# Mutating a nanobody against a STAS domain-containing protein

Target, a STAS domain-containing protein: MTTDPGFHYEIEKTQDDIKGRITTVTCHGRLTSEKASKFKEAIKPIIADGGKIIVDFADVSYLDSSGLGALVGVKVSALHKGLCTLDLINISDRIKDLLRLANLTKLFSS

Starting nanobody, numbered sequentially along the chain: EVQLVESGGGLVQAGGSLRLSCAASGSTLGILITRWYRQAPGKQRELVASIFASGRTYYVDSVKGRFTISRDNAENTLYLQMNSLKPEDTAVYYCWDLQDLDGLEQYWGQGTQVTVSS

The predicted pose of the binder on its target:
Amino acid sequence: MTTDPGFHYEIEKTQDDIKGRITTVTCHGRLTSEKASKFKEAIKPIIADGGKIIVDFADVSYLDSSGLGALVGVKVSALHKGLCTLDLINISDRIKDLLRLANLTKLFSS
Amino acid sequence: EVQLVESGGGLVQAGGSLRLSCAASGSTLGILITRWYRQAPGKQRELVASIFASGRTYYVDSVKGRFTISRDNAENTLYLQMNSLKPEDTAVYYCWDLQDLDGLEQYWGQGTQVTVSS
């Protein structure tokens, strides 16, 4: 049984006169296991609100298959919602490589 | 055009303090996220601290309790107060701002050198 208390995030919402609602989710640590599920649950209501979602991985060092699945899941959910975009920024070279190996680069390149 | 200009770096003894400034022009600083990064010789650039549009802050563990990031909206300026400086804090410090003008764009300053002597 593993626990990873290191993954956490901050959610900030702003209104832009031209862009509308922008929600920034700044992430820290390692996105794995049970934290992946918590991440999905945190993003779900933001997707329901619609608008522009920026997921910022500047301080995320690692993700496993659960974390990758969570990212794909929230991106697909945003696409299905309509009037909602989700951009992943500041990903490390390691995570870029993981996306490439999983053939997911185009999903996150909009 | 958006420009970020850092100042306030210099040579200081261990245990000392410095205050860095980053003056912005061409756009309002901190509409989304604004940060300080640093790059020590031979190392990759690393995050130091973030300040969000709300005013909420984040610090990496190595500087928590010693550094304070802040923003003066009237002067369009970001600050980093660095206390209890250590030799391992020696680096070029860069300010960074995230803008969504015509797509998401990141802007960097030219950097300011901080050297902490023992």

All structures and binding effects here are model predictions, not experimental findings.

## CDR3 with CDR1 and CDR2

Problem. How does the nanobody fare with R56Y in CDR2 and L104N in CDR3?

Solution. The pair is computed to be unfavorable, with no reliable placement on the target. Arg56 had formed a salt bridge with target Glu12, and Leu104 had rested against target Ile54 and Asp87. Losing either the charge or the hydrophobic side chain could be responsible.

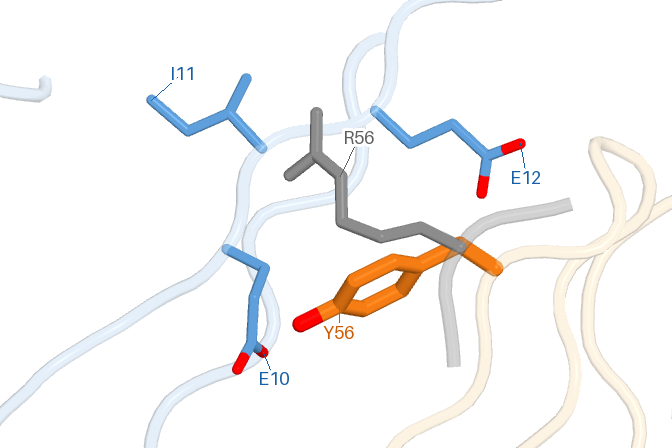
R56Y near target Glu10 and Glu12, with the old side chain gray, the new one orange and target residues blue. Only one of the repeated predictions is pictured each time, with dashes for its possible hydrogen bonds; a bond that most other predictions lack is treated as absent in the text.

Problem. What about I33L in CDR1 with L104I?

Solution. This variant is computed to be favorable and becomes the best design so far. Leu33 only grazes target Thr24, Thr26 and Asp56, whereas Ile33 sat against Thr24. Ile104 keeps target Ile54 but loses Asp87. Elsewhere, Asp100 gains target Ile22 and Arg56 stops packing against Glu12. These contacts do not clearly explain the gain.

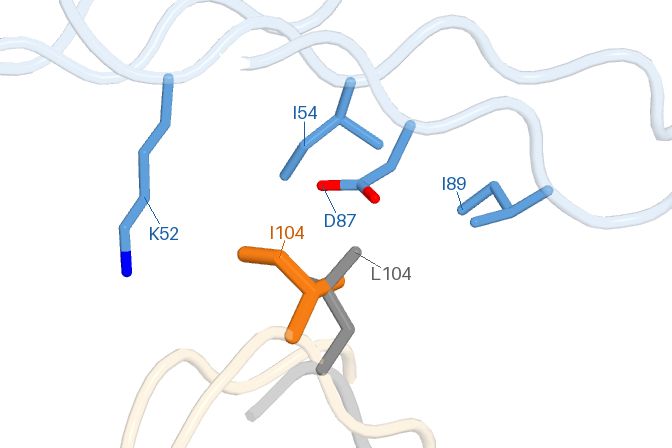
L104I beside target Ile54, Asp87 and Ile89.

Problem. What follows from L98R, D100T and L101I, all in CDR3?

Solution. They are computed to be strongly unfavorable, and the pose becomes uncertain. Leu98 had lain against target Ile54 and Ile89, a hydrophobic patch that probably suits arginine poorly. Asp100 had a salt bridge to target Lys52, and the backbones of Asp100 and Leu101 hydrogen-bonded to target Lys19.

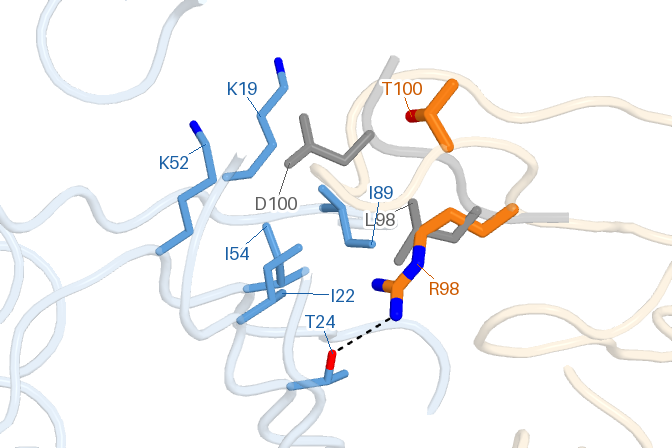
L98R and D100T among target Lys19, Lys52, Ile54 and Ile89.

Problem. And if D100T is paired with L98F?

Solution. Again the result is computed to be strongly unfavorable, without a dependable pose. Phenylalanine is hydrophobic but may crowd target Ile54 and Ile89. Alternatively, Thr100, shared with the previous variant and unable to form the salt bridge, may account for both results.

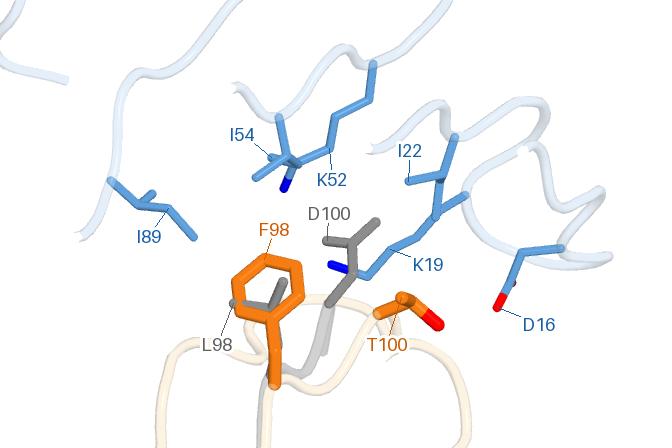
D100T and L98F near target Lys52, Ile54 and Ile89.

## The CDR2 face

Problem. What do R56Y and Y58M do together?

Solution. The combination is computed to be strongly unfavorable and cannot be placed with confidence. Arg56 had leaned on target Glu10, while Tyr58 hydrogen-bonded to target His28 and Asp59. Methionine has no hydroxyl for such bonds, though its share of the loss is unknown.

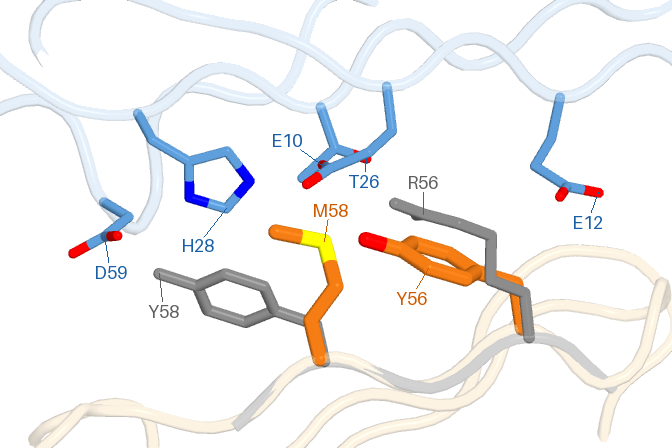
R56Y and Y58M laid onto the earlier pose, near target Glu10, His28 and Asp59.

Problem. How do L32A, F52L and L98F, one in each CDR, turn out?

Solution. Computed to be strongly unfavorable, they leave the binding mode unresolved. Leu32 had touched target Ile22, which alanine may be too short to reach. Phe52 had covered target Glu12 and Thr26, and Leu98 the two isoleucines. No single mutation can be blamed.

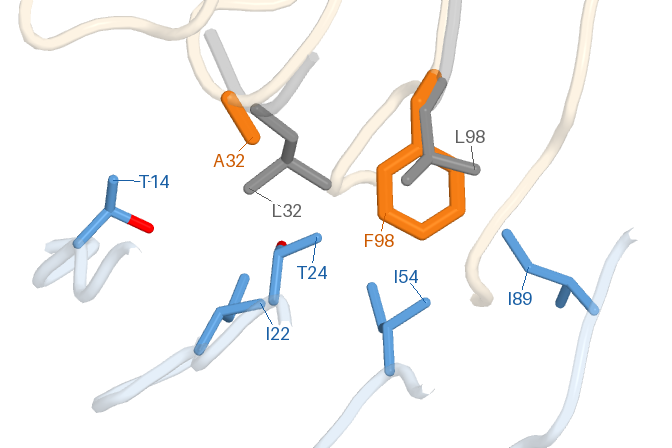
L98F and L32A laid onto the earlier pose, near target Ile22, Ile54 and Ile89.

Problem. What does R56S do alone?

Solution. It is computed to be strongly unfavorable, with no trustworthy pose. Arg56 had lain along target Glu10, close to Glu12. This isolated mutation suggests that the acidic pair prefers a long, positive side chain to a short, neutral one.

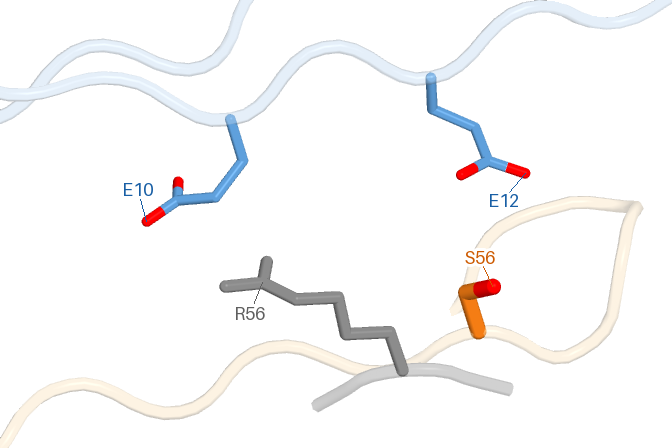
R56S beside target Glu10 and Glu12.

## The middle of CDR3

Problem. What is the effect of D100Y?

Solution. This mutation is computed to be strongly favorable and is carried forward. Tyr100 gives up the salt bridge to target Lys52 and the backbone hydrogen bond to Lys19, but still touches Lys19, Ile22 and Lys52 and now reaches Ile54. A ring spread over isoleucines and the nonpolar stems of lysines is apparently worth more than the charge pair. Binder Phe52 also gains target Glu10, and Ile104 regains Asp87.

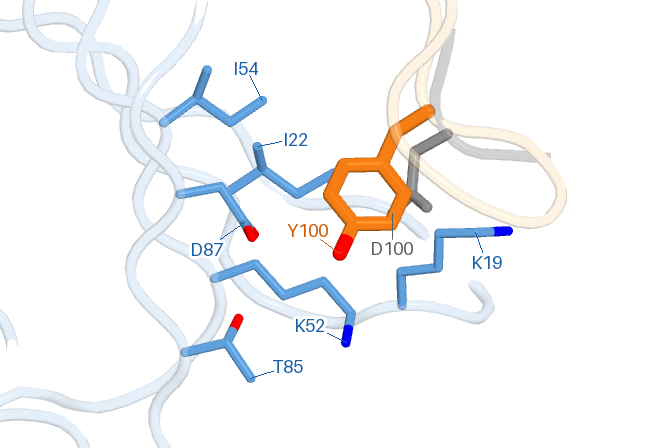
D100Y among target Lys19, Ile22, Lys52 and Ile54.

Problem. What about L101E, next door?

Solution. It is computed to be neutral and is not kept. The backbone hydrogen bond from Leu101 to target Lys19 gives way to a faint contact, and the new acid forms no salt bridge.

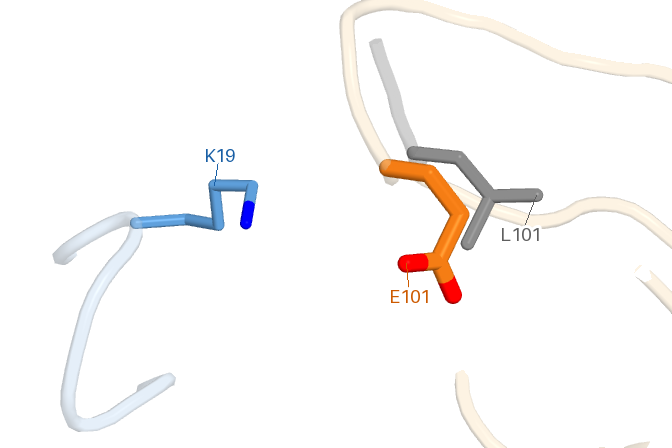
L101E near target Lys19.

## Around the target's glutamates and Asn90

Problem. How does S54D in CDR2 fare with Q106N in CDR3?

Solution. The two are computed to be strongly unfavorable, and no clear pose emerges. Ser54 had hydrogen-bonded to target Glu12, which would likely repel an aspartate. Gln106 had hydrogen-bonded to target Asn90, which the shorter asparagine may not reach.

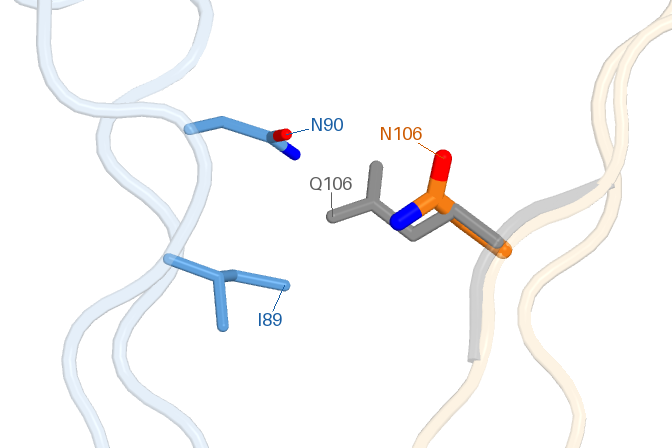
Q106N laid onto the earlier pose, near target Ile89 and Asn90.

Problem. What happens with F52N?

Solution. The change is computed to be neutral, so Phe52 stays. Asn52 retains target Glu12 but loses Glu10 and Thr26, while binder Ala53 picks up Glu12. The ring seems dispensable.

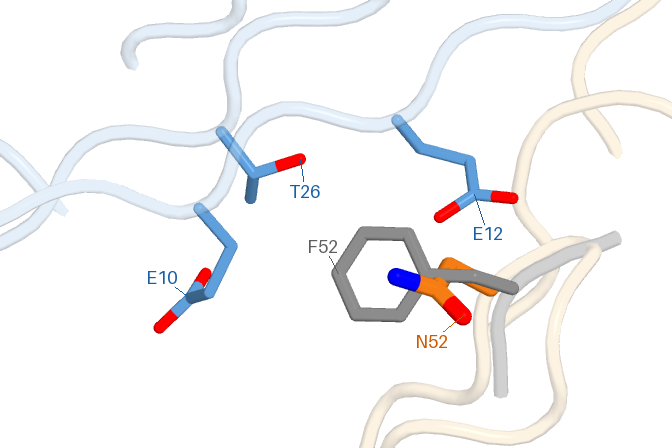
F52N beside target Glu10, Glu12 and Thr26.

Problem. What comes of combining F52K, R56H and Q106T?

Solution. This set is computed to be strongly unfavorable, its placement uncertain. Lys52 might be expected to suit the target glutamates that Phe52 touched. However, the mostly neutral histidine is a poor substitute in Arg56's salt bridge to Glu12, and threonine may fall short of Gln106's partner, target Asn90.

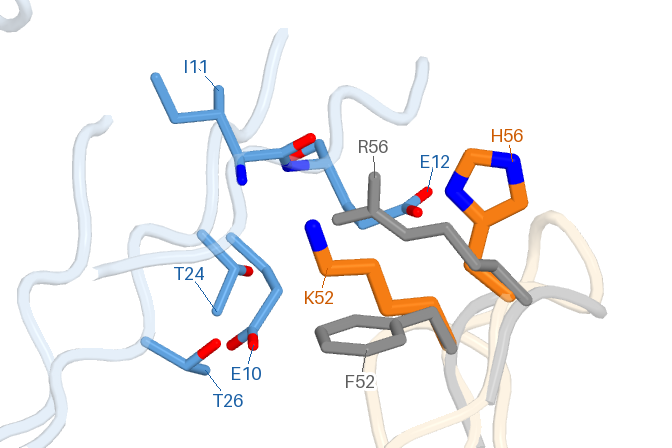
F52K and R56H laid onto the earlier pose, near target Glu10, Glu12 and Thr26.

Problem. And R35S in CDR1 with Y100E and Q106T?

Solution. The trio is computed to be strongly unfavorable and yields no convincing pose. It replaces three contributors at once: Arg35, salt-bridged to target Asp56; Tyr100, with its broad packing; and Gln106, bonded to target Asn90. Their separate costs cannot be told apart.

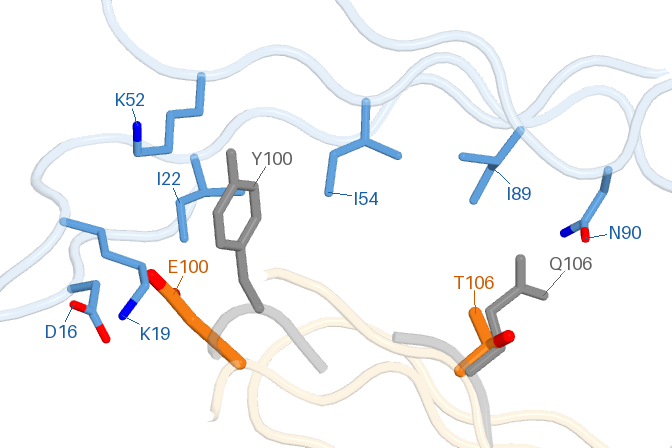
Y100E and Q106T laid onto the earlier pose, near target Ile22, Lys52, Ile54 and Asn90.

Problem. How does F52L perform with D102E in CDR3?

Solution. Computed to be favorable, this variant becomes the best design so far. Leu52 keeps target Glu10 and Glu12 but lets go of Thr26, and neither acid at position 102 makes a lasting contact. The contacts leave the gain unexplained, but F52L was probably not the main trouble in its earlier combination.

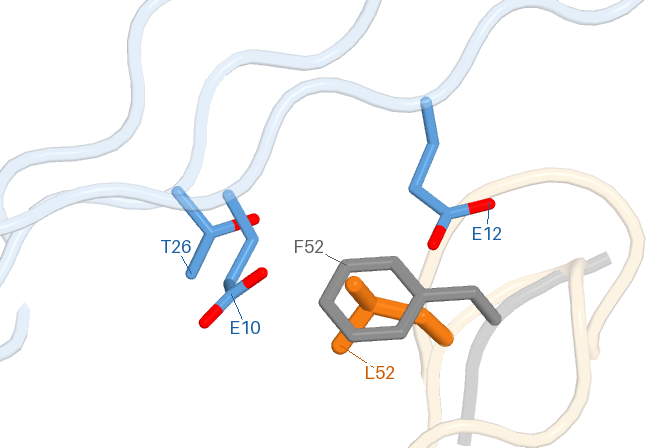
F52L beside target Glu10, Glu12 and Thr26.

## The edge near target Lys19

Problem. What does L101E do in this background?

Solution. It is again computed to be neutral and is set aside. Leucine and glutamate both merely brush target Lys19.

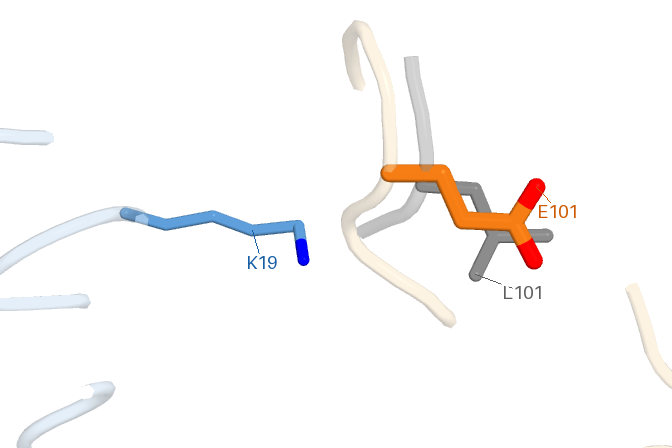
L101E beside target Lys19.

Problem. What if I31V and T34L in CDR1 accompany L101E?

Solution. Together they are computed to be favorable, and all three are kept. Position 31 still skims target Thr14, position 101 skims Lys19, and position 34 has no stable contact. Since L101E alone was neutral, the CDR1 mutations probably contribute, perhaps by shaping the loop.

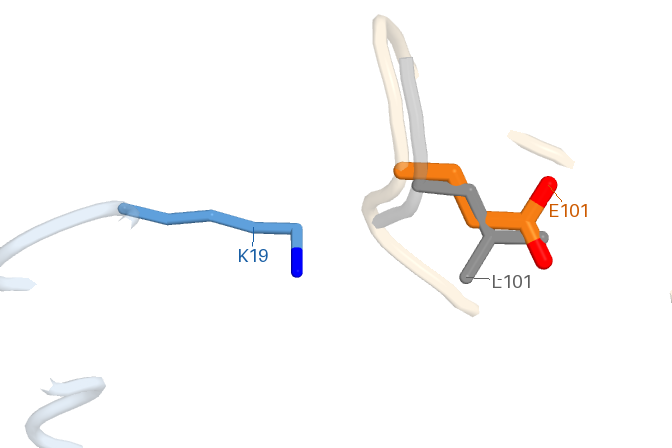
L101E and target Lys19.

Problem. What results from R56K with E101Y?

Solution. The pair is computed to be unfavorable and is dropped. Lys56 lies against target Glu10 as arginine did, and Tyr101 hardly reaches Lys19, but binder Leu33 loses target Thr26. Positive charge alone may not replace arginine, though Tyr101 could also be responsible.

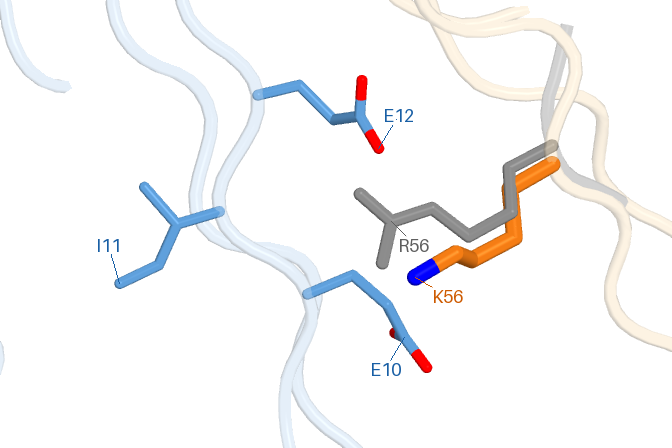
R56K near target Glu10 and Glu12.

## What the target wants

The best design overall carries I31V, I33L, T34L, F52L, D100Y, L101E, D102E and L104I. It has a confidently predicted interface and is computed to be strongly favorable relative to the start.

Final sequence: EVQLVESGGGLVQAGGSLRLSCAASGSTLGVLLLRWYRQAPGKQRELVASILASGRTYYVDSVKGRFTISRDNAENTLYLQMNSLKPEDTAVYYCWDLQYEEGIEQYWGQGTQVTVSS

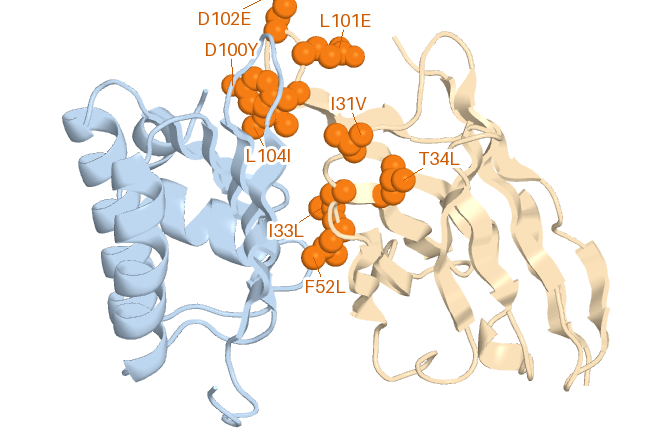
The final complex, with the target pale blue, the binder pale orange and side chains that differ from the start as orange spheres.

The predictions favor hydrophobic cover over the target's strand isoleucines. The clearest gain is Tyr100, across target Ile22, Ile54, Lys19 and Lys52. Around it, binder Leu98 and Ile104 meet Ile54 and Ile89, and Leu32 meets Ile22.

The target's polar residues are matched by binder Arg56 at Glu10, Ser54 at Glu12, Arg35 at Asp56, Tyr58 at His28 and Asp59, and Gln106 at Asn90. Only Arg56 is tested alone, so the evidence for the others is weaker. Binder position 52 accepts phenylalanine, leucine or asparagine, and position 101 leucine or glutamate.

The predictions argue most directly against a short, neutral residue at binder position 56. From combined mutations, they also caution against an acid at 54, a charged or larger residue at 98, threonine or glutamate at 100, and shorter side chains at 32, 35 and 106.